Side-chain changes in a minibinder against a PdaC domain-containing protein

The surface this binder covers combines a helical stretch rich in acidic and aromatic residues, an exposed patch of strands, and the loops beside them. It belongs to a deacetylase PdaC domain-containing protein from Flavobacteriaceae. Nothing here is measured: the structures are computed, and every outcome is inferred from them.

Target sequence, possibly one domain of the protein: MIFSCKKDVKLDFEEQNIEQTANAIVEINYPKAKGTKNVAESINSTLENFIANEINMSEDVVKSVTLNEAIKGFDNEFKTFKKDFENVTQQWKASVNAEVIYESSKIICFSVNTYLDTGGAHGNSHVTFLNFDAQTGKLLKQNDLIKTPEDFKKIAEEYFLKEAEPINNGDNLEDYFFGEGFKLPENIGFNENGIILLYNVYEIASYVQGVTEFTIPYAEANPYLKIEQ

Starting binder, 89 residues: RKLEKLLEKLLKFISEFFDFRTFKKLFLRTRRLFRFVRKNRDSGGEDREELTEKVRKVAEDLRRAFRNSGEFYEELAELLEKLEEVAAR

This is the structural model for those sequences.
């Protein structure tokens, strides 16, 4: 057994808390990876860049924005906004809360909750799952996770019809997905029970309130995954 | 002026009806249009054709985004029509 698996990736996560109130309010909480250097650095670089872009209020994306630059940029955009409109009563707020929701020898899944309040009746919120290869620290996209997307789509639709709220009859799929039929969500993640499918507000219907979320158990999902749990 | 007030009202409206990604895109495009309107006013307002076209393009983007959401609110439609009317004057 000359080529047995000898390299163990070891990661711990240290909570980072950033709070800055100047013209606007920015609150960022996320787990920073420590341990196996290349893996931890890959995860941290990707996660921190994602968070920075979530609060970026510039239409021109800056590829290498740091968290500090994004925080300053958000604050400056509100400062400019307040200068343009004399009766601004709503202080802008950006809030990002990330956590590790699943960790195995194969996959690390982060849940990232982003909230932006830029005025109006309420803020805007969004959930994102970021799935990392636990051995390399590389971000996995949906086609890195799903082996047979058309077959997986079939079982996902069955679970959607059974478990998703607020639907209570079996023939109202046409009320969802804007008449275009069932689609896999943008966000697919992992928990202890199975694969999480998550639709954000307005993703599948304009009048649906809240997040639509359900889980497919690993026993049923694994045949369709490139990386089985 | 009147156009700027309509754009402010539109900015408040955008956060209520769109998903997070669409909200950000439309909010930023509308902010950019506002800055153009302000700059054009400060320069004496001489390029009315360019102003009208930029307003029409933003309004078109909003109508398409709303149609894709499967919902259409009369309030937004009226706001966009008024925005285009004021820009064309």
């Amino acid at each position: 057994m000359i080529f047995s698996c000898k390299k163990d990736v070891k990661l711990d996560f240290e909570e980072q808390n950033i709070e800055q109130t100047a013209n606007a309010i920015v609150e960022i909480n996320y787990p920073k990876a420590k341990g196996t250097k290349n893996v931890a650095e890959s995860i941290n670089s990707t996660l921190e860049n994602f968070i920075a872009n979530e609060i970026n209020m510039s239409e021109d994306v800056v590829k290498s924005v740091t968290l500090n630059e994004a925080i300053k940029g958000f604050d400056n955009e509100f400062k400019t906004f307040k200068k343009d409109f004399e009766n601004v009563t709503q202080q802008w707020k950006a809030s990002v809360n990330a956590e590790v929701i699943y960790e195995s020898s194969k996959i690390i899944c982060f849940s990232v909750n982003t909230y932006l309040d830029t005025g109006g009746a309420h803020g805007n919120s969004h959930v994102t799952f970021l799935n990392f290869d636990a051995q390399t620290g590389k971000l996995l996209k949906q086609n890195d996770l799903i082996k047979t997307p058309e077959d997986f789509k079939k079982i996902a639709e069955e679970y959607f019809l059974k478990e998703a709220e607020p639907i209570n009859n079996g023939d109202n799929l046409e009320d969802y997905f804007f008449g275009e039929g069932f689609k896999l969500p943008e966000n697919i993640g992992f928990n202890e029970n199975g694969i999480i499918l998550l639709y954000n507000v307005y993703e599948i219907a304009s009048y649906v309130q809240g997040v639509t979320e359900f889980t497919i158990p690993y026993a049923e999902a694994n045949p369709y995954l490139k990386i089985e749990q | 002026r009147k156009l700027e007030k309509l754009l402010e009202k539109l900015l408040k409206f955008i956060s209520e009806f769109f998903d997070f990604r669409t909200f950000k895109k439309l909010f930023l495009r509308t902010r950019r249009l506002f800055r153009f309107v302000r700059k054009n006013r400060d320069s004496g307002g001489e390029d009315r054709e360019e102003l009208t076209e930029k307003v029409r393009k933003v309004a078109e983007d909003l109508r398409r985004a709303f149609r894709n959401s499967g919902e259409f609110y009369e309030e937004l439609a009226e706001l966009l029509e008024k925005l285009e009317e004021v820009a064309a004057r």

At the start, the binder's first helix touches the target's Phe85 and Ala121, and its second helix makes most of the other contacts. Each variant is built on the running best and compared with it.

1. Changing the binder's loop residue Asp19 to Glu is predicted to be very damaging. Asp only grazes the target's Asn124, Val201 and Tyr202, and Glu holds no steady contact. The pose shifts, and the binder's Phe23 leaves target Leu116 and Thr118. Since the charge is unchanged, the shorter side chain may matter for the loop's shape.

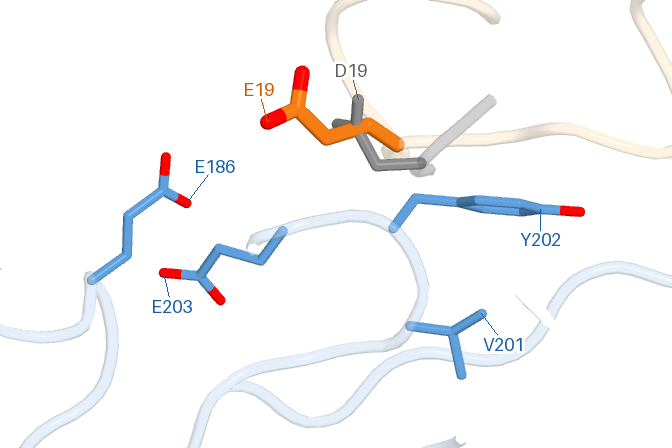
Asp19 to Glu near target Glu186, Val201, Tyr202 and Glu203, with the old side chain gray, the new one orange and target residues blue. In every panel, a dashed line is a polar contact in that particular model; the description keeps to bonds found in a majority of the models.

2. With Ser15 to Ile in the first helix, the modelled interaction gets much weaker. Ser sits at the edge of contact with the target's Gly120, His122 and Asn124, while the Ile variant cannot be placed reliably. A branched side chain may not fit so close to this loop.

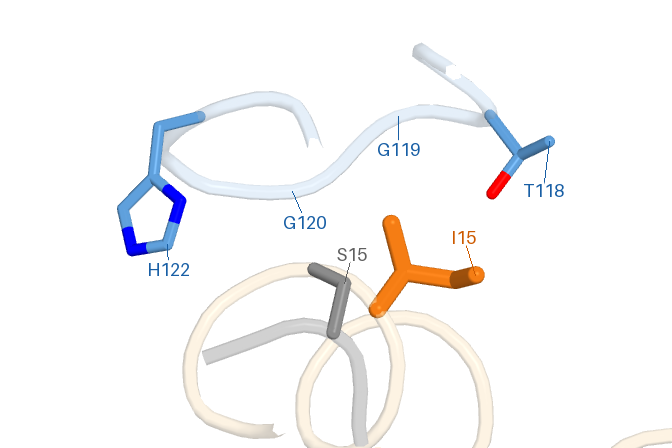
Ser15 to Ile by target Thr118, Gly119, Gly120 and His122, with the variant overlaid on the earlier pose.

3. Glu8 to Pro together with Phe23 to Val is predicted to be severely damaging. Glu8 rests on the target's Phe85, and Phe23 on its Leu116, Thr118 and Asn124; the variant has no dependable pose. Proline could disrupt the first helix and Val could leave a gap under the second, so either may be responsible.

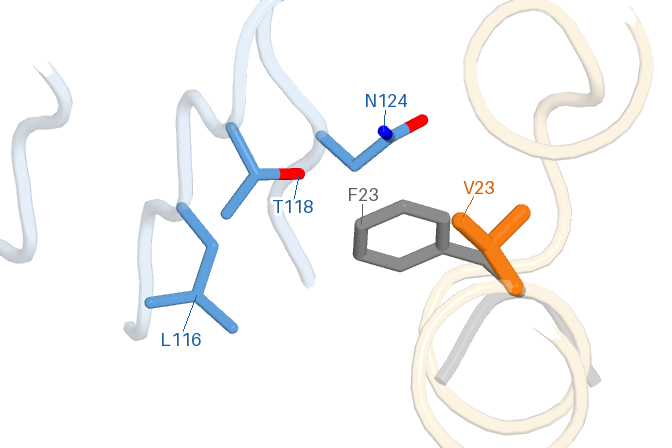
Phe23 to Val beside target Leu116, Thr118 and Asn124.

4. Arg35 to His and Arg38 to Lys, both in the second helix, are predicted to be tolerated, with no clear change. Position 35 trades a salt bridge with the target's Glu77 for a hydrogen bond to its Asp84, while position 38 loses its bonds to Asp84. The binder's Arg31 picks up Glu77, which may compensate. Neither change is kept.

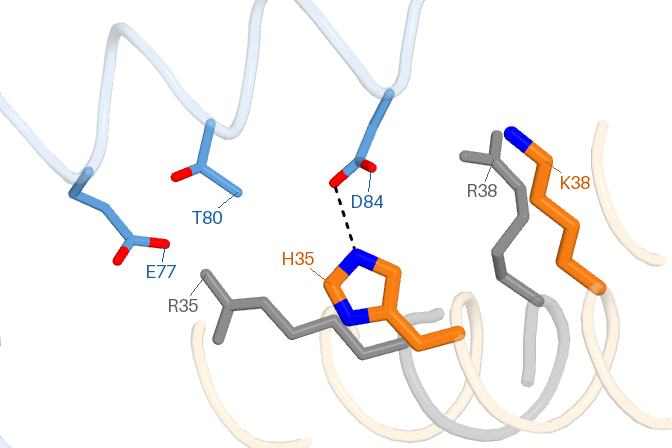
Arg35 to His and Arg38 to Lys near target Glu77, Thr80 and Asp84.

5. Leu28 to Ala in the second helix is predicted to be advantageous. Leu lies against the target's Met57 and Ser58, whereas Ala meets Glu59, as the binder's Lys25 and Arg29 now do too. The smaller side chain probably lets the helix settle against this loop. This variant becomes the running best.

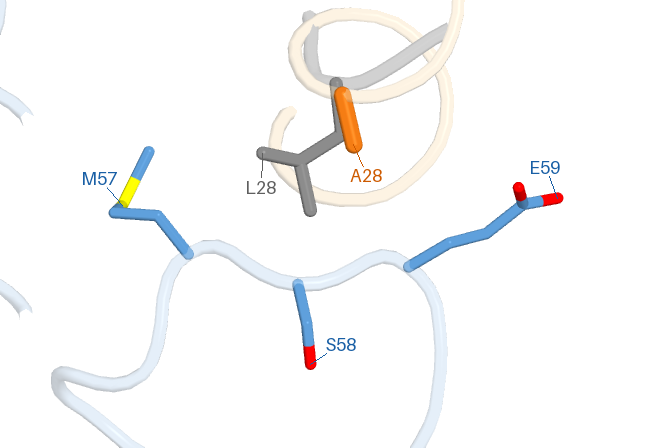
Leu28 to Ala against target Met57, Ser58 and Glu59.

6. Combining Lys12 to Tyr with Phe27 to Trp makes the modelled interaction stronger. Lys12 touches the target's Gly120, while Tyr lies on Phe81 and Gly119. Trp27, in the second helix, keeps the old contacts with target Met57, Trp92 and Thr118 and also reaches Phe81. Both rings plausibly bury more nonpolar surface, though their contributions cannot be separated. Both are carried forward.

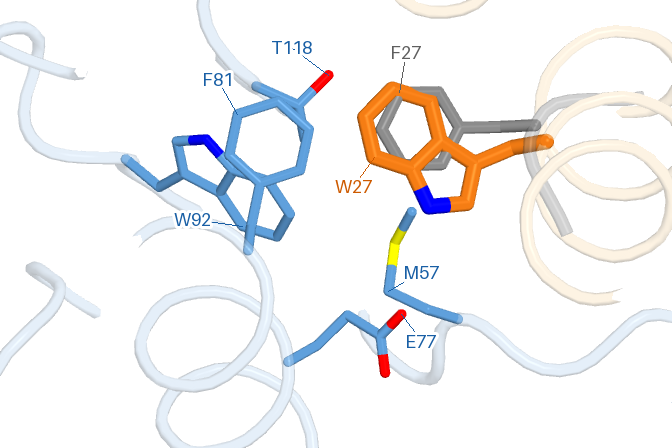
Phe27 to Trp among target Met57, Glu77, Phe81, Trp92 and Thr118.

7. For Arg31 to Tyr in the second helix, the modelled interaction gets weaker. Arg forms salt bridges with the target's Glu77 and Asp84. Tyr touches both, along with Phe81 and Phe85, and hydrogen-bonds to Asp84, but it carries no charge. The binder's Tyr12 also leaves target Phe81. The added packing apparently does not repay these losses.

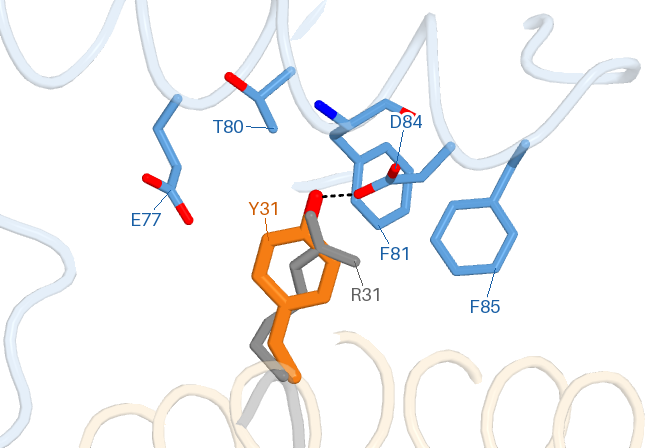
Arg31 to Tyr among target Glu77, Thr80, Phe81, Asp84 and Phe85.

8. Trp27 to Thr with Phe34 to His is predicted to be highly damaging. Thr barely reaches the target's Met57 and gives up Phe81, Trp92 and Thr118, while His34 stays on Asp84 and Phe85 as Phe does. The space vacated by Trp is the likelier cause, although this pair cannot establish that.

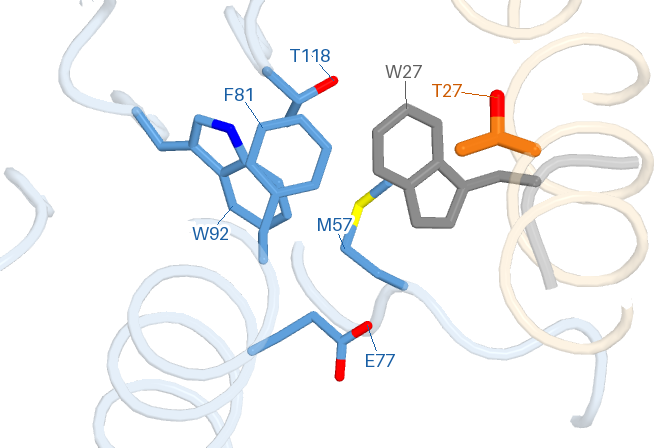
Trp27 to Thr facing target Met57, Glu77, Phe81, Trp92 and Thr118.

9. Phe18 to Leu, in the loop after the first helix, leaves the modelled interaction about the same. Either residue hydrogen-bonds to the target's Asn124 through its own backbone, which probably explains why the ring is dispensable. The running best keeps Phe.

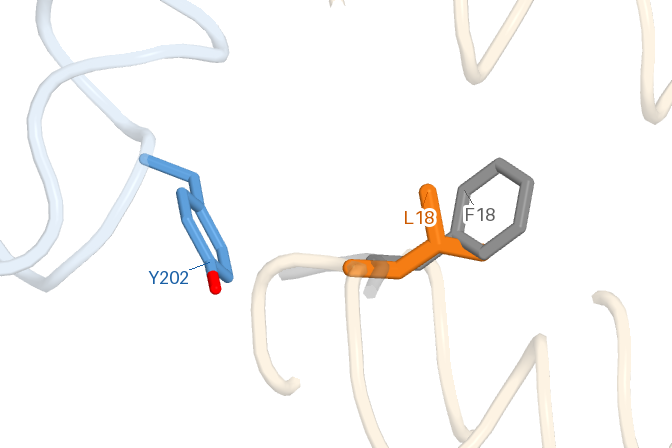
Phe18 to Leu, shown with target Tyr202.

10. Leu11 to Glu in the first helix makes the modelled interaction far weaker. Leu packs against the target's Phe85, but Glu hardly meets Phe85 or Phe81, and the binder's Phe18 loses its bond to target Asn124. A carboxylate is likely a poor partner for these nonpolar rings.

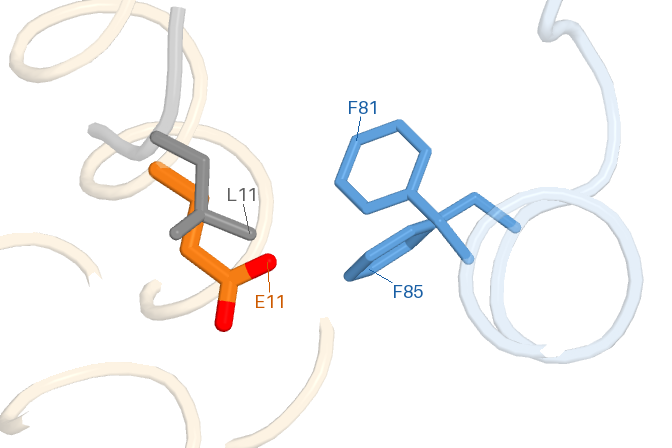
Leu11 to Glu beside target Phe81 and Phe85.

11. Glu16 to Asp plus Phe34 to Tyr is predicted to be advantageous. At the end of the first helix, Asp keeps Glu's contacts with the target's Gly120 and Ala121 and adds hydrogen bonding with His122. Tyr34 stays on target Asp84 and Phe85 and adds a hydrogen bond to the Asp84 backbone. The gain could come from either, and both enter the running best.

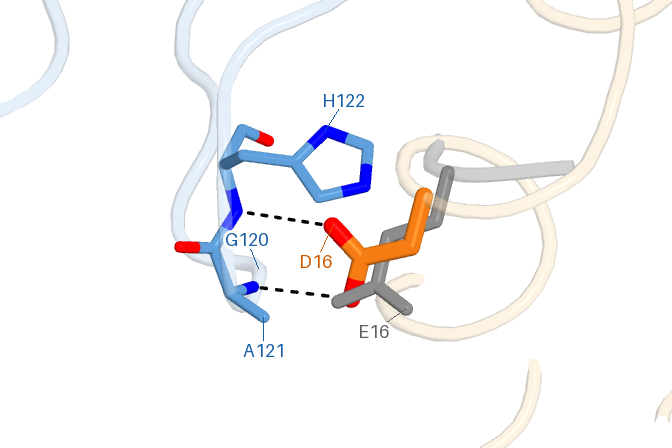
Glu16 to Asp at target Gly120, Ala121 and His122.

12. After Trp27 to Ile, the modelled interaction is much weaker. Trp spans the target's Met57, Glu77, Phe81 and Trp92, whereas the Ile variant yields no trustworthy pose. Together with the Thr variant, this suggests that the site needs a broad ring and that hydrophobicity alone is insufficient.

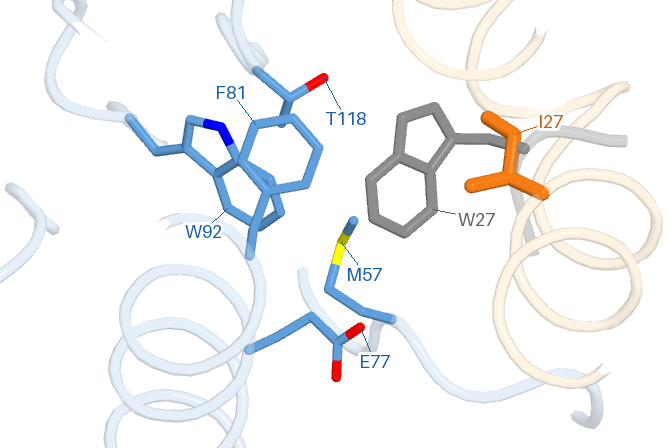
Trp27 to Ile among target Met57, Glu77, Phe81, Trp92 and Thr118.

13. Phe20 to Leu, at the start of the second helix, is predicted to be damaging. Leu retains the target's Thr114, Leu116, Asn124 and His126, including the backbone hydrogen bond to Asn124, but loses Ser125. The contacts differ little; a flat ring may simply cover these strands better.

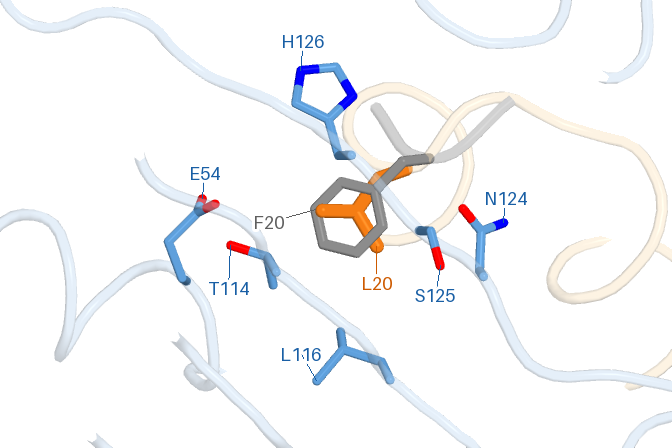
Phe20 to Leu near target Glu54, Thr114, Leu116, Asn124, Ser125 and His126.

14. When Asp16 to Ile is paired with Arg31 to Trp, the modelled interaction weakens sharply. Ile loses the hydrogen bonds to the target's Ala121 and His122, though its backbone finds Tyr202. Trp hydrogen-bonds to target Glu77 and packs on Thr80, Phe81 and Phe85, but the salt bridges are gone. Either loss of polar pairing could contribute.

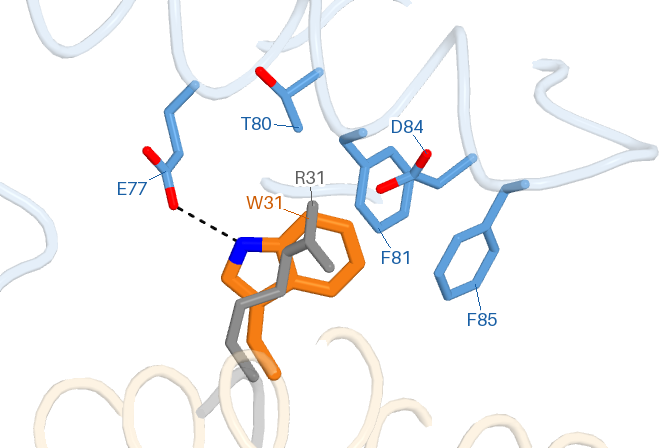
Arg31 to Trp among target Glu77, Thr80, Phe81, Asp84 and Phe85.

15. Asp19 to Ile is predicted to be strongly damaging. Ile makes contacts that Asp lacks, with the target's His126 and Asn200, but the neighbourhood rearranges: binder Phe18 moves onto target Met57, Leu116 and Thr118, and binder Asp16 loses its bonds with His122. As with Glu, the result hints that Asp19 supports the loop's geometry.

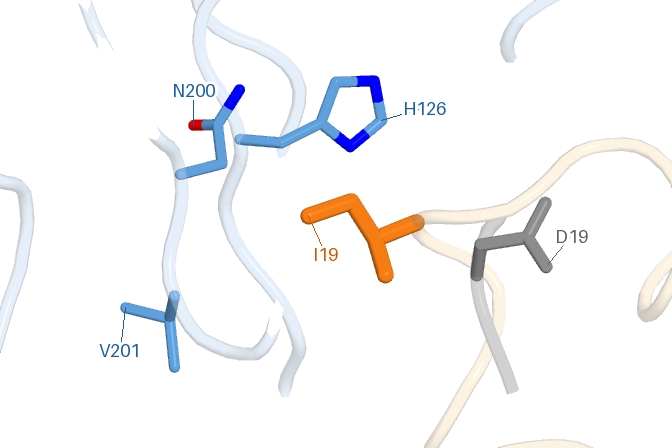
Asp19 to Ile near target His126, Asn200 and Val201, with the old binder overlaid on the new pose.

16. Phe23 to His alongside Arg31 to Lys leaves the modelled interaction far weaker. His hydrogen-bonds to the target's Asn124 but no longer covers Met57 and Leu116. Lys keeps the salt bridges to target Glu77 and Asp84 while moving from Phe81 to Phe85. Lost nonpolar packing at position 23 is a plausible cause, but neither change is tested alone.

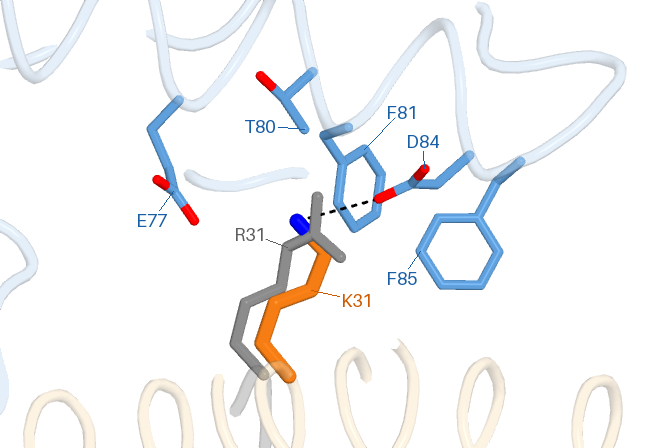
Arg31 to Lys near target Glu77, Thr80, Phe81, Asp84 and Phe85.

17. Tyr12 to Arg is predicted to be damaging. Tyr lies across the target's Phe81, Gly119 and Gly120, whereas Arg offers only a hydrogen bond to the Gly119 backbone. Glycines leave their backbone exposed, and a ring probably covers it better than a flexible charged chain such as Arg or the original Lys.

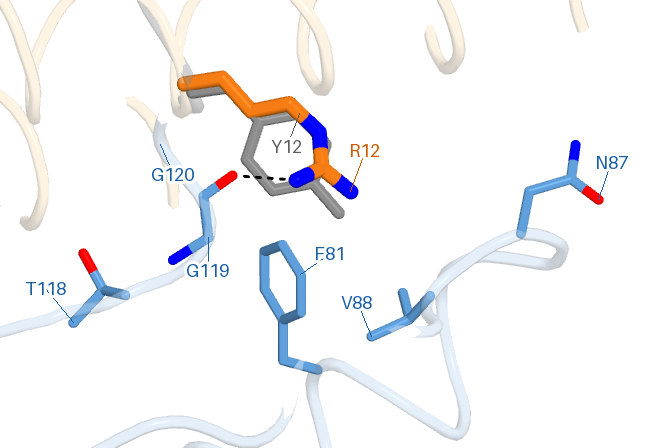
Tyr12 to Arg near target Phe81, Asn87, Val88, Thr118, Gly119 and Gly120.

18. With Phe18 to Leu and Phe20 to Ala, the modelled interaction gets weaker. Leu18 preserves the backbone hydrogen bond to the target's Asn124, but Ala20 keeps only His126 from the strand patch that Phe covers. Since Leu18 alone is tolerated in an earlier design, the missing ring at position 20 is the probable cause.

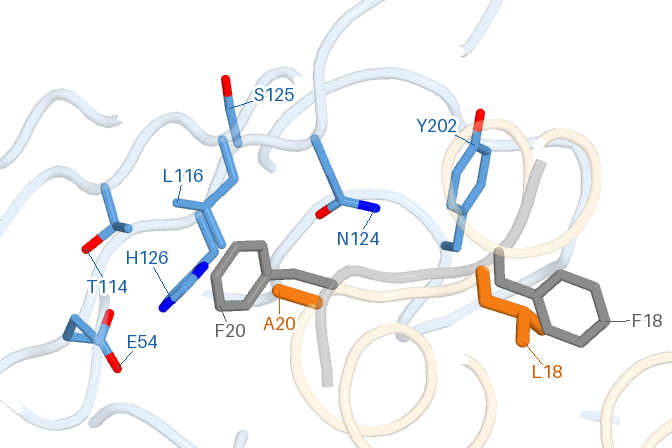
Phe20 to Ala and Phe18 to Leu with target Glu54, Thr114, Leu116, Asn124, Ser125, His126 and Tyr202.

The overall best is variant 11, which carries Lys12 to Tyr, Glu16 to Asp, Phe27 to Trp, Leu28 to Ala and Phe34 to Tyr. Its interface is confidently modelled, and its predicted interaction is much stronger than the starting binder's.

Final sequence: RKLEKLLEKLLYFISDFFDFRTFKKLWARTRRLYRFVRKNRDSGGEDREELTEKVRKVAEDLRRAFRNSGEFYEELAELLEKLEEVAAR

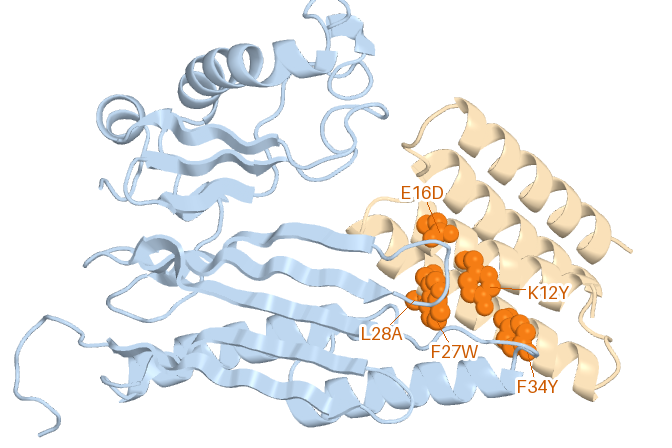
The whole final complex, with the target pale blue, the binder pale orange and side chains that differ from the start as orange spheres.

For this target, the predictions favor broad rings on the nonpolar patches: binder Trp27 among target Met57, Phe81 and Trp92, Tyr12 over Phe81 and the glycine loop, and Phe20 and probably Phe23 on the strands around Leu116. They also favor a nonpolar residue at binder position 11 against target Phe85, and small residues at positions 15 and 28, beside target loops.

Among polar contacts, they favor binder Arg31 between target Glu77 and Asp84. Binder Asp16 and Tyr34, which hydrogen-bond to the target backbone, are favored as a pair, and Asp19 is worth keeping despite its slight contact. Binder positions 18, 35 and 38 appear more forgiving. The changes to avoid, by these predictions, are shrinking the rings at 20 and 27, putting a charge at 11 or 12, adding bulk at 15 or 19, and trading the charge at 31 for aromatic packing.